How does a protein grip a largely helical surface where oily side chains lie among charged ones? It has to cover the hydrophobic groups without leaving buried charges unpartnered. Our target, an anti-sigma-factor antagonist from Rhodospirillales, poses this problem to an antibody Fv. The binding effects and structures described here all come from computation, not from measurement.

Target sequence: MECTSQAIGGDLIFTLSGRMTFKDHKQFRNVLQDVSKNVYQRAIFDLNRLEFIDSFGVGMLLIVKDAAETRSKSVVLRKPQGQVEHMVQIAKLAKLFTVE

Starting Fv: VH: QVQLVQSGAEVKKPGASVKLSCKASGYTFTDFNMHWVRQAPGQSLEWLGWIIIGSGYTQYSQKFQDRVTITRDTSARTSYMELSSLRSGDTAVYFCARPGPFYSFSTLAYWGKGTLVTVSS VL: DIQMTQSPDSLAVSLGERATINCKSSQSDPNDEFARKLVAWYQQKPGQPPKVLIYWATRRISGVPDRFSASGSGTDFTLTISSLQAADVAVYYCHQNLFESSTFGQGTKVEIK

Predicted starting complex, target first:
Amino acid sequence: MECTSQAIGGDLIFTLSGRMTFKDHKQFRNVLQDVSKNVYQRAIFDLNRLEFIDSFGVGMLLIVKDAAETRSKSVVLRKPQGQVEHMVQIAKLAKLFTVE
Amino acid sequence: QVQLVQSGAEVKKPGASVKLSCKASGYTFTDFNMHWVRQAPGQSLEWLGWIIIGSGYTQYSQKFQDRVTITRDTSARTSYMELSSLRSGDTAVYFCARPGPFYSFSTLAYWGKGTLVTVSS
Amino acid sequence: DIQMTQSPDSLAVSLGERATINCKSSQSDPNDEFARKLVAWYQQKPGQPPKVLIYWATRRISGVPDRFSASGSGTDFTLTISSLQAADVAVYYCHQNLFESSTFGQGTKVEIK
């Protein structure tokens, strides 16, 4: 998984590409740190170029959601595609996240 | 409904190997890891390892890594655990277990009924 | 592999009284928020596989009674049964499911006094 971040206005935007699995746990610890320490209103996960996510990857997003909401911030999933969109539907993430 | 159906009891002699099976139903088999856990009579739970069903990638407990092999057959929706060089201390019930979805991904939410392996001379 | 050390090994509690079970992880970083989210508690009755009660160290699984609660700070975790019932007689395990290893505590047997 490749992950880059950018702050734009009140949005902290994480752009994900490739495959999000258990192997990415070290990168995701860094994402959690950024969500916990930065100033923002929304954390945005841009999933447009993400090709695959497993149940572990969804679990990591839920951990970040909990961390952001504990700090009174919101989390947005942006443009899931293909298999990732299917996983968003199976996991019913639209009930938990704003999906754009 | 998620079900994990395990193979029947085994009796083995010391030095032999055993290969147990766990057939999954009620979910997309490749979307979740499978764990293997054992419990000797009256003893605590011991984690043996897990497998990513989709890739076949495995992690093993340091205690068992030299003797355990976990595999799967995705077309049969079945995971296997093989334990070699059996000794009497390997007498236990062997469980397969699947993580919970999403929130509970770090838990073992679904368990097979277990397979008793008895190692005796 | 990490170790999860439970205390006590066994616990006898009168009906309606509080039962408290402690668990300590041997992981080196007490500030690792992510690792704490990987802690769970299980109940096991004779002849049955374990049943998960708590995930993320503190959250009840849906359907688990309110009398079960859990806390965690650093590498120390606690399961509390606020008012023990006969149905709560079981062995309880803490568990930390890291990516390279997964470890159960040795178990705590809870009995009616």
């Amino acid at each position: 998984m490749e992950c880059t971040s950018q702050a734009i206005g009140g949005d902290l935007i994480f752009t994900l590409s490739g495959r999000m699995t258990f192997k990415d746990h070290k990168q995701f610890r860094n994402v959690l740190q950024d969500v916990s320490k930065n100033v923002y209103q929304r954390a945005i996960f841009d999933l447009n170029r993400l090709e695959f996510i497993d149940s572990f990857g969804v679990g990591m997003l839920l951990i970040v959601k909990d961390a952001a909401e504990t700090r009174s911030k919101s989390v947005v999933l942006r443009k899931p595609q293909g298999q990732v969109e299917h996983m968003v539907q199976i996991a019913k993430l639209a009930k938990l996240f704003t999906v754009e | 409904q998620v079900q994990l159906v395990q193979s029947g009891a085994e009796v083995k002699k010391p030095g032999a190997s055993v290969k147990l099976s766990c057939k999954a139903s009620g979910y997309t088999f490749t979307d979740f890891n499978m764990h293997w856990v054992r419990q000797a009579p009256g003893q605590s739970l011991e984690w043996l390892g897990w497998i990513i069903i989709g890739s076949g990638y495995t992690q093993y407990s340091q205690k068992f890594q030299d003797r355990v092999t976990i595999t799967r057959d995705t077309s049969a929706r079945t995971s296997y655990m093989e334990l070699s060089s059996l000794r009497s201390g390997d007498t236990a019930v062997y469980f397969c277990a699947r993580p919970g979805p999403f929130y509970s991904f770090s838990t073992l939410a679904y368990w097979g009924k277990g397979t008793l392996v008895t190692v005796s001379s | 592999d990490i170790q999860m050390t439970q205390s006590p090994d066994s616990l006898a509690v009168s009906l309606g009284e509080r039962a408290t079970i402690n668990c300590k992880s041997s992981q080196s970083d007490p500030n690792d928020e992510f690792a704490r989210k990987l802690v769970a508690w299980y109940q096991q009755k004779p002849g049955q596989p374990p049943k998960v009660l708590i995930y993320w160290a503190t959250r009840r699984i849906s359907g688990v009674p309110d009398r079960f609660s859990a806390s965690g700070s650093g590498t120390d975790f606690t399961l509390t049964i606020s008012s023990l019932q006969a149905a709560d007689v079981a062995v309880y395990y803490c568990h930390q499911n890291l990516f390279e290893s997964s470890t159960f505590g040795q178990g705590t047997k809870v009995e009616i006094k």

Binder residues are marked HC or LC, for heavy or light chain; unmarked residues belong to the target. Numbering runs sequentially along each chain. Each variant is compared with the baseline, the best design so far.

## Variant 1: LC Trp56

We begin with LC W56K, replacing a tryptophan that rests on Leu62, Ile63 and Asp66. This is predicted to be strongly deleterious. No reliable complex emerges. Lysine could pair with Asp66, but probably cannot cover the two hydrophobic neighbors as a broad ring does.

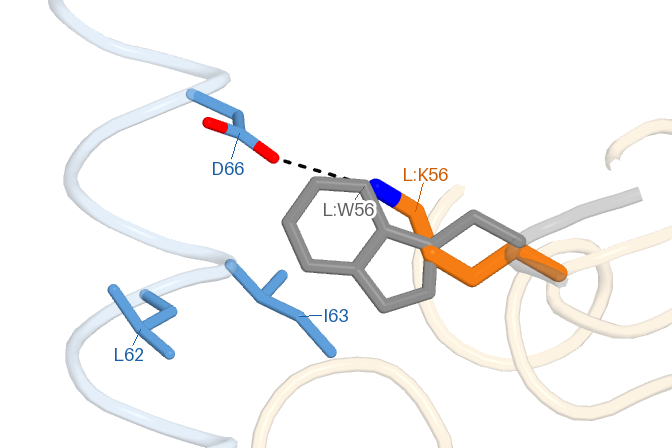
LC W56K beside Leu62, Ile63 and Asp66, with the old side chain gray, the new one orange and target residues blue. Only one of the repeated predictions is pictured each time, with dashes for its possible hydrogen bonds; the text goes by what most predictions agree on, which may be fewer bonds.

## Variant 2: two phenylalanines

HC F102V accompanies LC F34W. HC Phe102 contacts Ser55, Val58 and Ala91 and makes a backbone hydrogen bond to Ser55; LC Phe34 touches Arg29, Leu32, Met60 and Ile63. The pair is predicted to be deleterious. Valine merely grazes the target, tryptophan trades Ile63 for His25, and HC Phe32 leaves Ser55. Either replacement could be responsible.

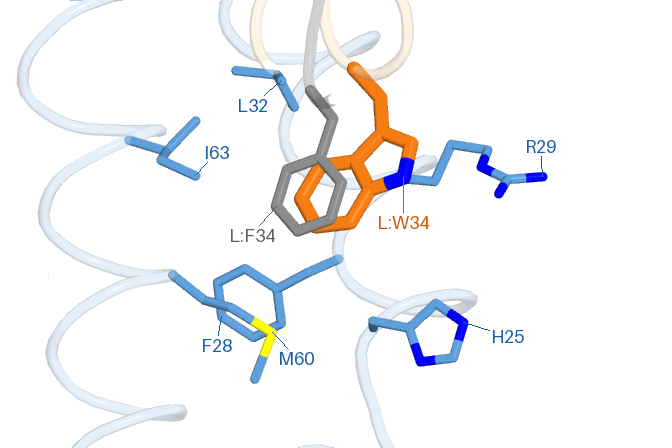
LC F34W among His25, Arg29, Leu32, Met60 and Ile63.

## Variant 3: four aromatics

Now we combine HC Y103F and F105I with LC F34Q and F99H. The original rings cover a hydrophobic stretch including Phe22, Phe56, Met60, Leu62 and Ile63. The predicted effect is severely deleterious, with no dependable binding arrangement. Added polarity may hurt, but the individual effects are inseparable.

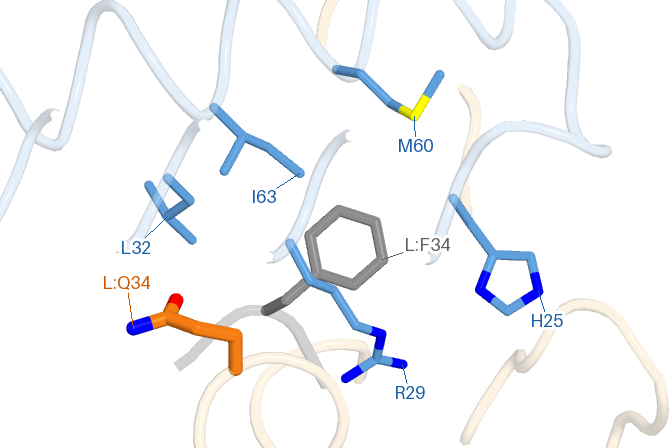
LC F34Q, overlaid on the baseline pose, near Arg29, Leu32, Met60 and Ile63.

## Variant 4: LC Asp32

LC D32G replaces an aspartate salt-bridged to Arg29. It is predicted to be deleterious. Glycine keeps no stable contact, suggesting that this charge pair matters.

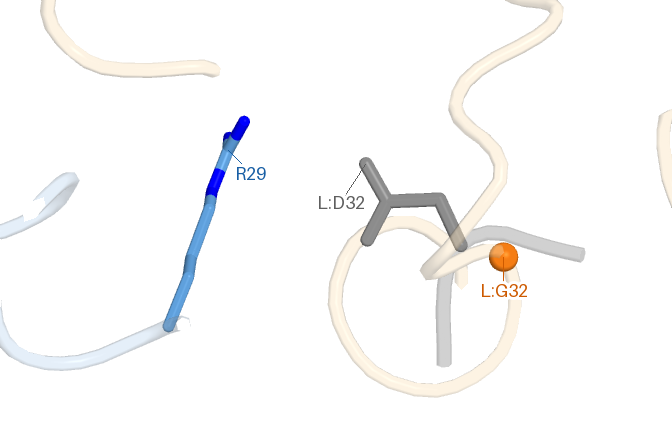
LC D32G beside Arg29.

## Variant 5: around Ser55

HC F32Y and G100E alter a ring lying against Ser55 and a glycine that brushes it. Together they are predicted to be strongly deleterious. The complex becomes uncertain, perhaps because there is little room for added polar groups.

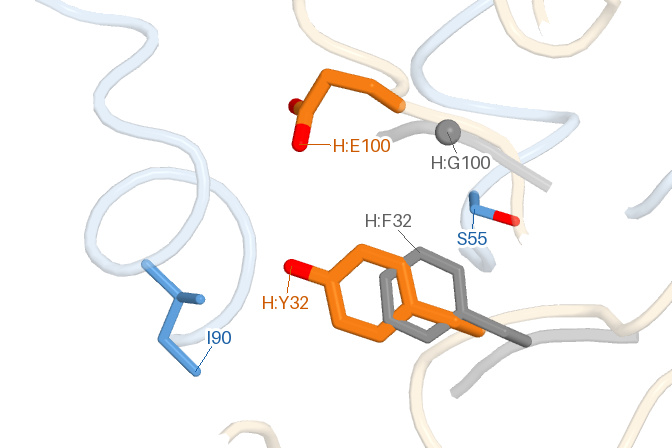
HC F32Y and G100E near Ser55 and Ile90.

## Variant 6: LC Phe34

LC F34I changes only the ring touching Arg29, Leu32, Met60 and Ile63. The prediction is sharply deleterious, without a trustworthy pose. Isoleucine is also hydrophobic, so its shape, branched next to the backbone, may be the difficulty.

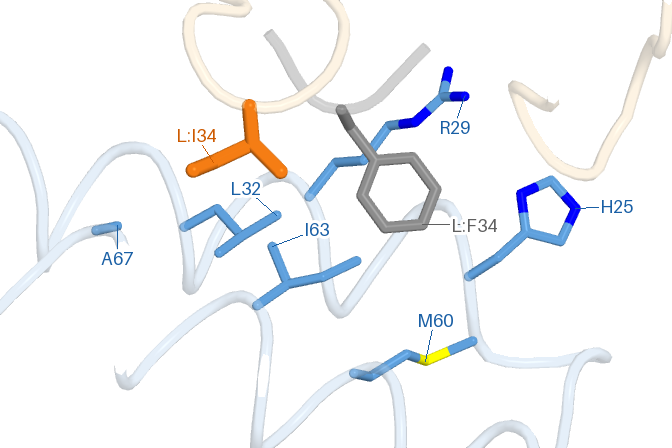
LC F34I among Arg29, Leu32, Met60 and Ile63.

## Variant 7: HC Ile52

HC I52N puts an amide where isoleucine meets Phe22. It is predicted to be beneficial and becomes the baseline. Asparagine retains that contact, while LC Glu33 gains a hydrogen bond to Ser36. The local contacts do not explain the improvement.

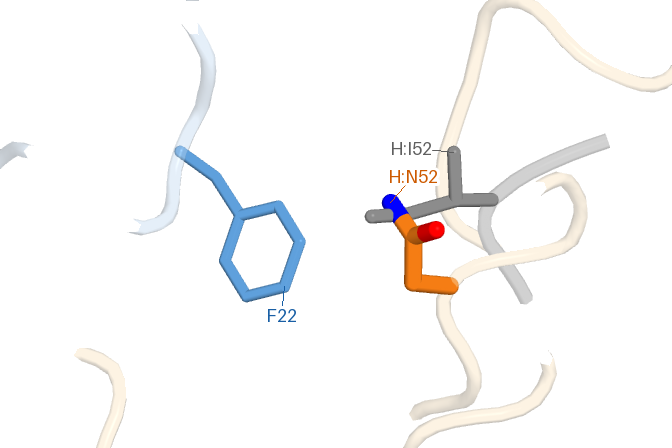
HC I52N beside Phe22.

## Variant 8: HC Phe102

HC F102G removes the ring from Ser55, Val58 and Ala91. This is predicted to be highly deleterious. No convincing complex forms; glycine presumably leaves the patch bare and loosens the loop.

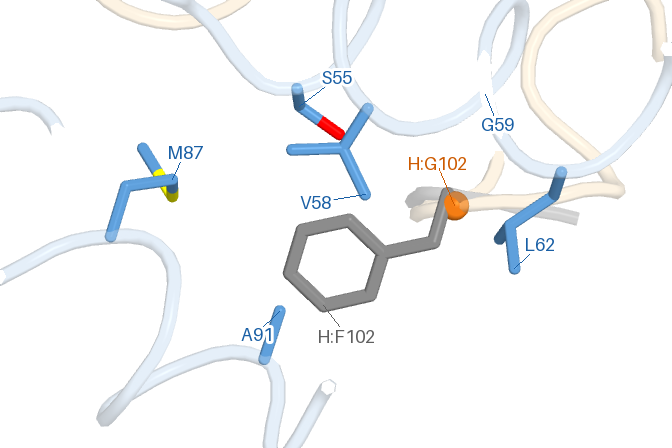
HC F102G, overlaid on the baseline pose, near Ser55, Val58 and Ala91.

## Variant 9: across the heavy-chain loops

Here HC N52I, S55N, P99G and Y103P come together. HC Asn52 touches Phe22, HC Ser55 skims Lys23, HC Pro99 has no lasting contact, and HC Tyr103 meets Leu62 and Leu96. The set is predicted to be strongly deleterious, leaving the binding mode unresolved. Removing one proline and adding another may distort CDR-H3.

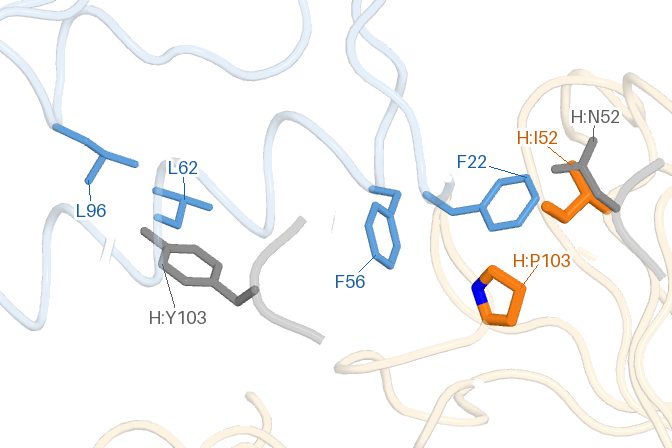
HC Y103P and N52I, overlaid on the baseline pose, with Phe22, Leu62 and Leu96.

## Variant 10: neighbors in CDR-H3

HC F102G returns with HC Y103R, replacing the rings on Ser55, Val58 and Ala91 and on Leu62 and Leu96. A strongly deleterious effect is predicted, again without a reliable pose. The glycine did this alone, so we learn little about arginine.

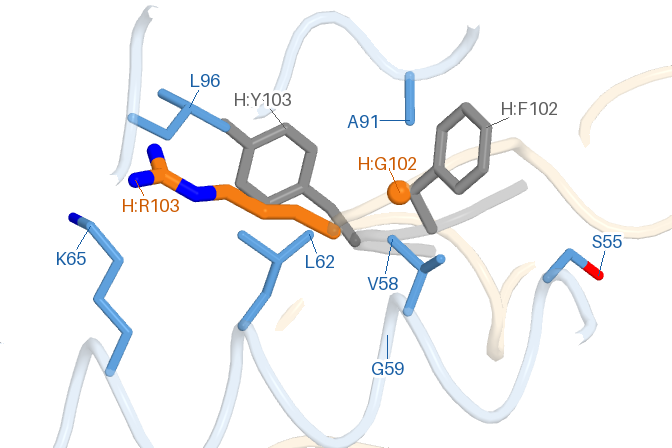
HC F102G and Y103R near Ser55, Val58, Leu62, Ala91 and Leu96.

## Variant 11: HC Asn52 and LC Lys37

HC N52E changes a Phe22 contact, while LC K37Y replaces a lysine that touches Ile63 and salt-bridges Asp66. The combination is predicted to be beneficial, and both carry forward. Glutamate stays against Phe22. Tyrosine contacts Leu32, Ile63 and Asp66 and hydrogen-bonds to the aspartate. A ring with a hydroxyl plausibly suits this mixed surface, though neither replacement is tested alone.

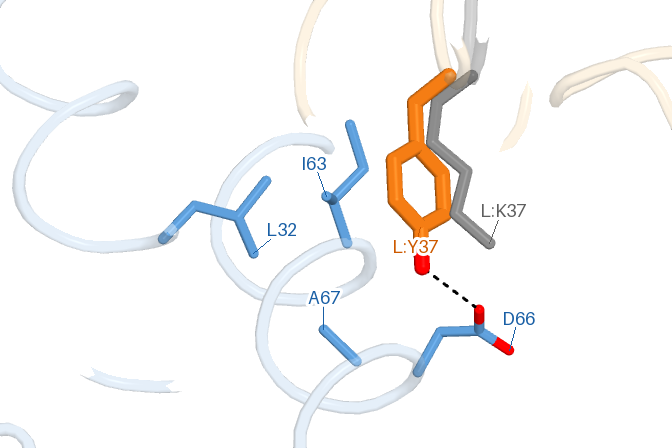
LC K37Y among Leu32, Ile63, Asp66 and Ala67.

## Variant 12: HC Asp31

HC D31G replaces an aspartate with no persistent target contact. It is predicted to be neutral, and the baseline stands. Glycine only brushes Asp54 and Phe56, consistent with a peripheral position.

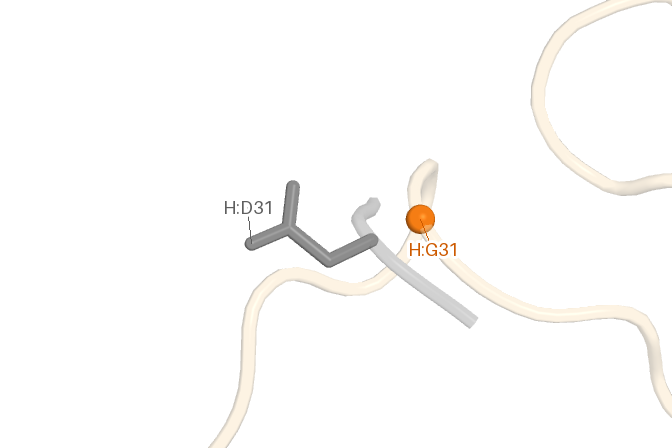
HC D31G, with no target residue close enough to draw.

## Variant 13: both chains

We combine HC Y103F and F105Y with LC L38I and E100R. HC Tyr103 now touches Leu62, and HC Phe105 covers Phe56, Gly59 and Ile63; LC Leu38 and LC Glu100 graze Arg29 and His25, respectively. The result is predicted to be strongly deleterious. HC Phe103 adds Leu96, but HC Tyr105 shifts to Phe22, Ser55 and Phe56. LC Phe34 also loses Ile63, and LC Glu33 its hydrogen bond to Ser36. Disturbed packing may contribute, as may placing arginine near a basic helix.

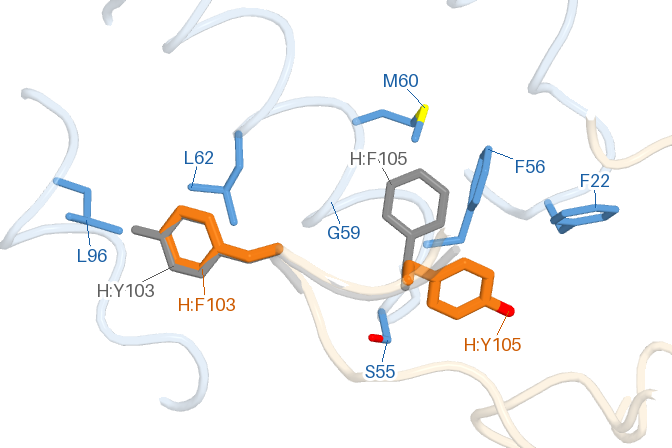
HC F105Y and Y103F near Phe22, Ser55, Phe56, Leu62 and Leu96.

## Variant 14: LC Phe34 again

LC F34L replaces a ring that now contacts His25, Phe28, Arg29, Leu32 and Ile63. The prediction is neutral, so the baseline stays. Leucine keeps the latter three contacts. Aromaticity therefore seems dispensable; leucine, branching farther out, may fit where isoleucine did not, although the baselines differ.

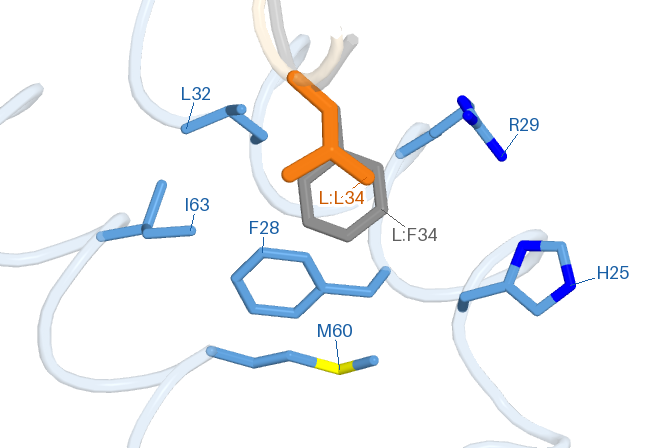
LC F34L among His25, Phe28, Arg29, Leu32 and Ile63.

## Variant 15: center and rim

LC F34L, at that same site, joins HC S55N, Y57E and F105L. HC Ser55 and HC Tyr57 currently lack steady contacts, while HC Phe105 covers Phe56, Gly59 and Ile63. This set is predicted to be beneficial, and all four enter the baseline.

HC Glu57 salt-bridges Lys23, which HC Asn55 grazes. HC Leu105 contacts Phe56, Gly59 and Met60, and LC Leu34 also reaches Met60. Backbone hydrogen bonds appear between HC Phe102 and Ser55 and from LC Tyr37 to the Ala67 main chain, while LC Glu33 trades its Ser36 hydrogen bond for packing. The new charge pair and repacking may both help, but we cannot divide the credit.

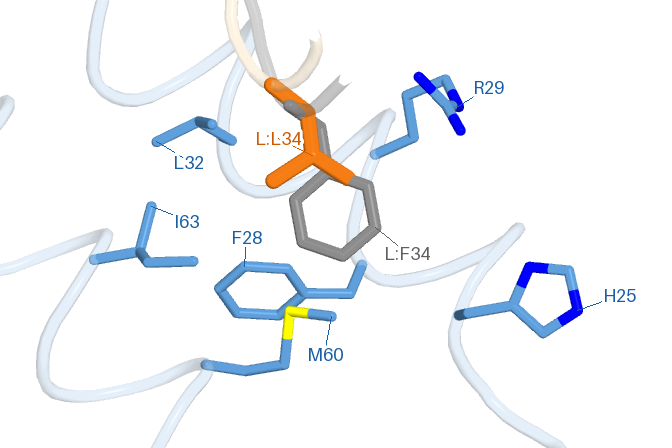
LC F34L near Arg29, Leu32, Met60 and Ile63.

## Variant 16: HC Tyr103

HC Y103R alone replaces the ring against Leu62. It is predicted to be neutral and is not retained. Arginine keeps the contact, probably through its hydrocarbon stem.

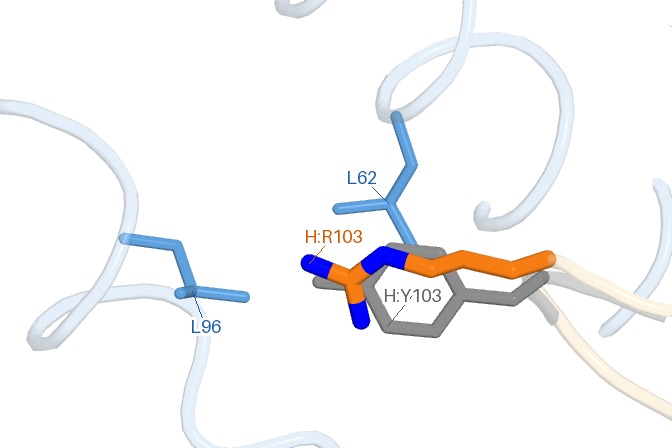
HC Y103R near Leu62 and Leu96.

## Variant 17: LC Arg36

LC R36N replaces an arginine salt-bridged to Asp66. A neutral effect is predicted, leaving the baseline unchanged. Asparagine makes no steady contact, while LC Tyr37 gains packing against Ala67. The bridge may be redundant, since LC Arg59 and LC Tyr37 also engage Asp66.

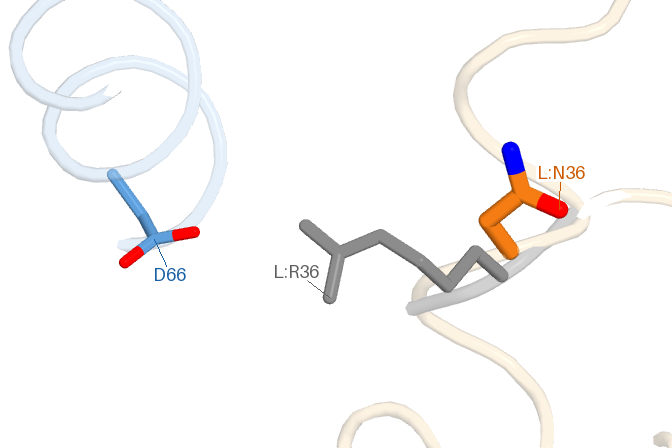
LC R36N beside Asp66.

## Variant 18: HC Asn33

HC N33A shortens a side chain resting on Phe22. This is predicted to be deleterious. Alanine loses that contact, and two backbone hydrogen bonds disappear: HC Phe102 to Ser55 and LC Leu98 to Arg29. The asparagine may help position the wider interface.

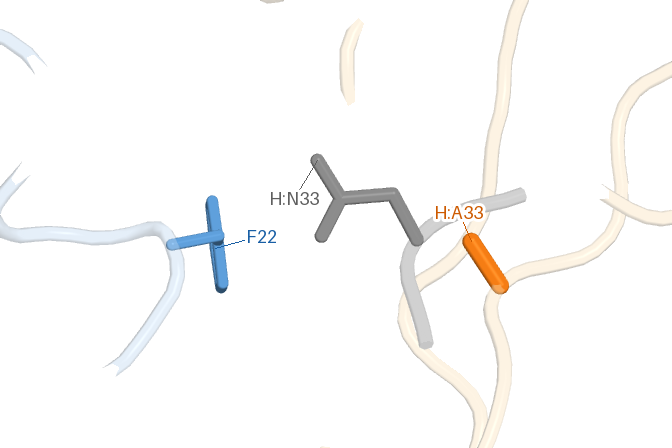
HC N33A beside Phe22.

## What this target wants

The best design is variant 15, predicted to bind far better than the start. It carries HC I52E, S55N, Y57E and F105L, with LC F34L and K37Y.

Its sequence: VH: QVQLVQSGAEVKKPGASVKLSCKASGYTFTDFNMHWVRQAPGQSLEWLGWIEIGNGETQYSQKFQDRVTITRDTSARTSYMELSSLRSGDTAVYFCARPGPFYSLSTLAYWGKGTLVTVSS VL: DIQMTQSPDSLAVSLGERATINCKSSQSDPNDELARYLVAWYQQKPGQPPKVLIYWATRRISGVPDRFSASGSGTDFTLTISSLQAADVAVYYCHQNLFESSTFGQGTKVEIK

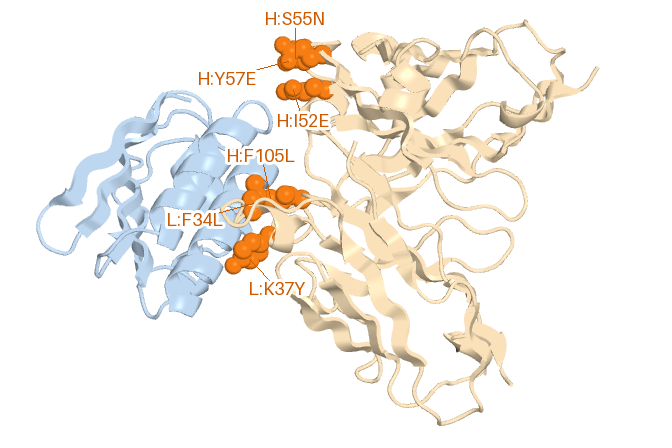
The whole final complex, target pale blue and binder pale orange, with side chains that differ from the start as orange spheres.

The predictions favor a hydrophobic center: LC Trp56 over Leu62 and Ile63, HC Phe102 over Val58 and Ala91, and leucine or phenylalanine at LC 34. HC Leu105 and LC Phe99 cover Phe56 and Met60, though neither is tested alone. Beside Phe22, they favor keeping HC Asn33 and allow a polar residue at HC 52.

Around the rim, they favor complementary polar groups, most clearly LC Asp32 against Arg29. HC Glu57 at Lys23 and LC Tyr37 at Asp66 have support only in combinations. HC 31, HC 103 and LC 36 tolerate some change.

The modelled results argue against lysine at LC 56, isoleucine at LC 34, glycine at HC 102 or LC 32, and alanine at HC 33. Here, a side chain's shape appears to matter as much as its chemical class.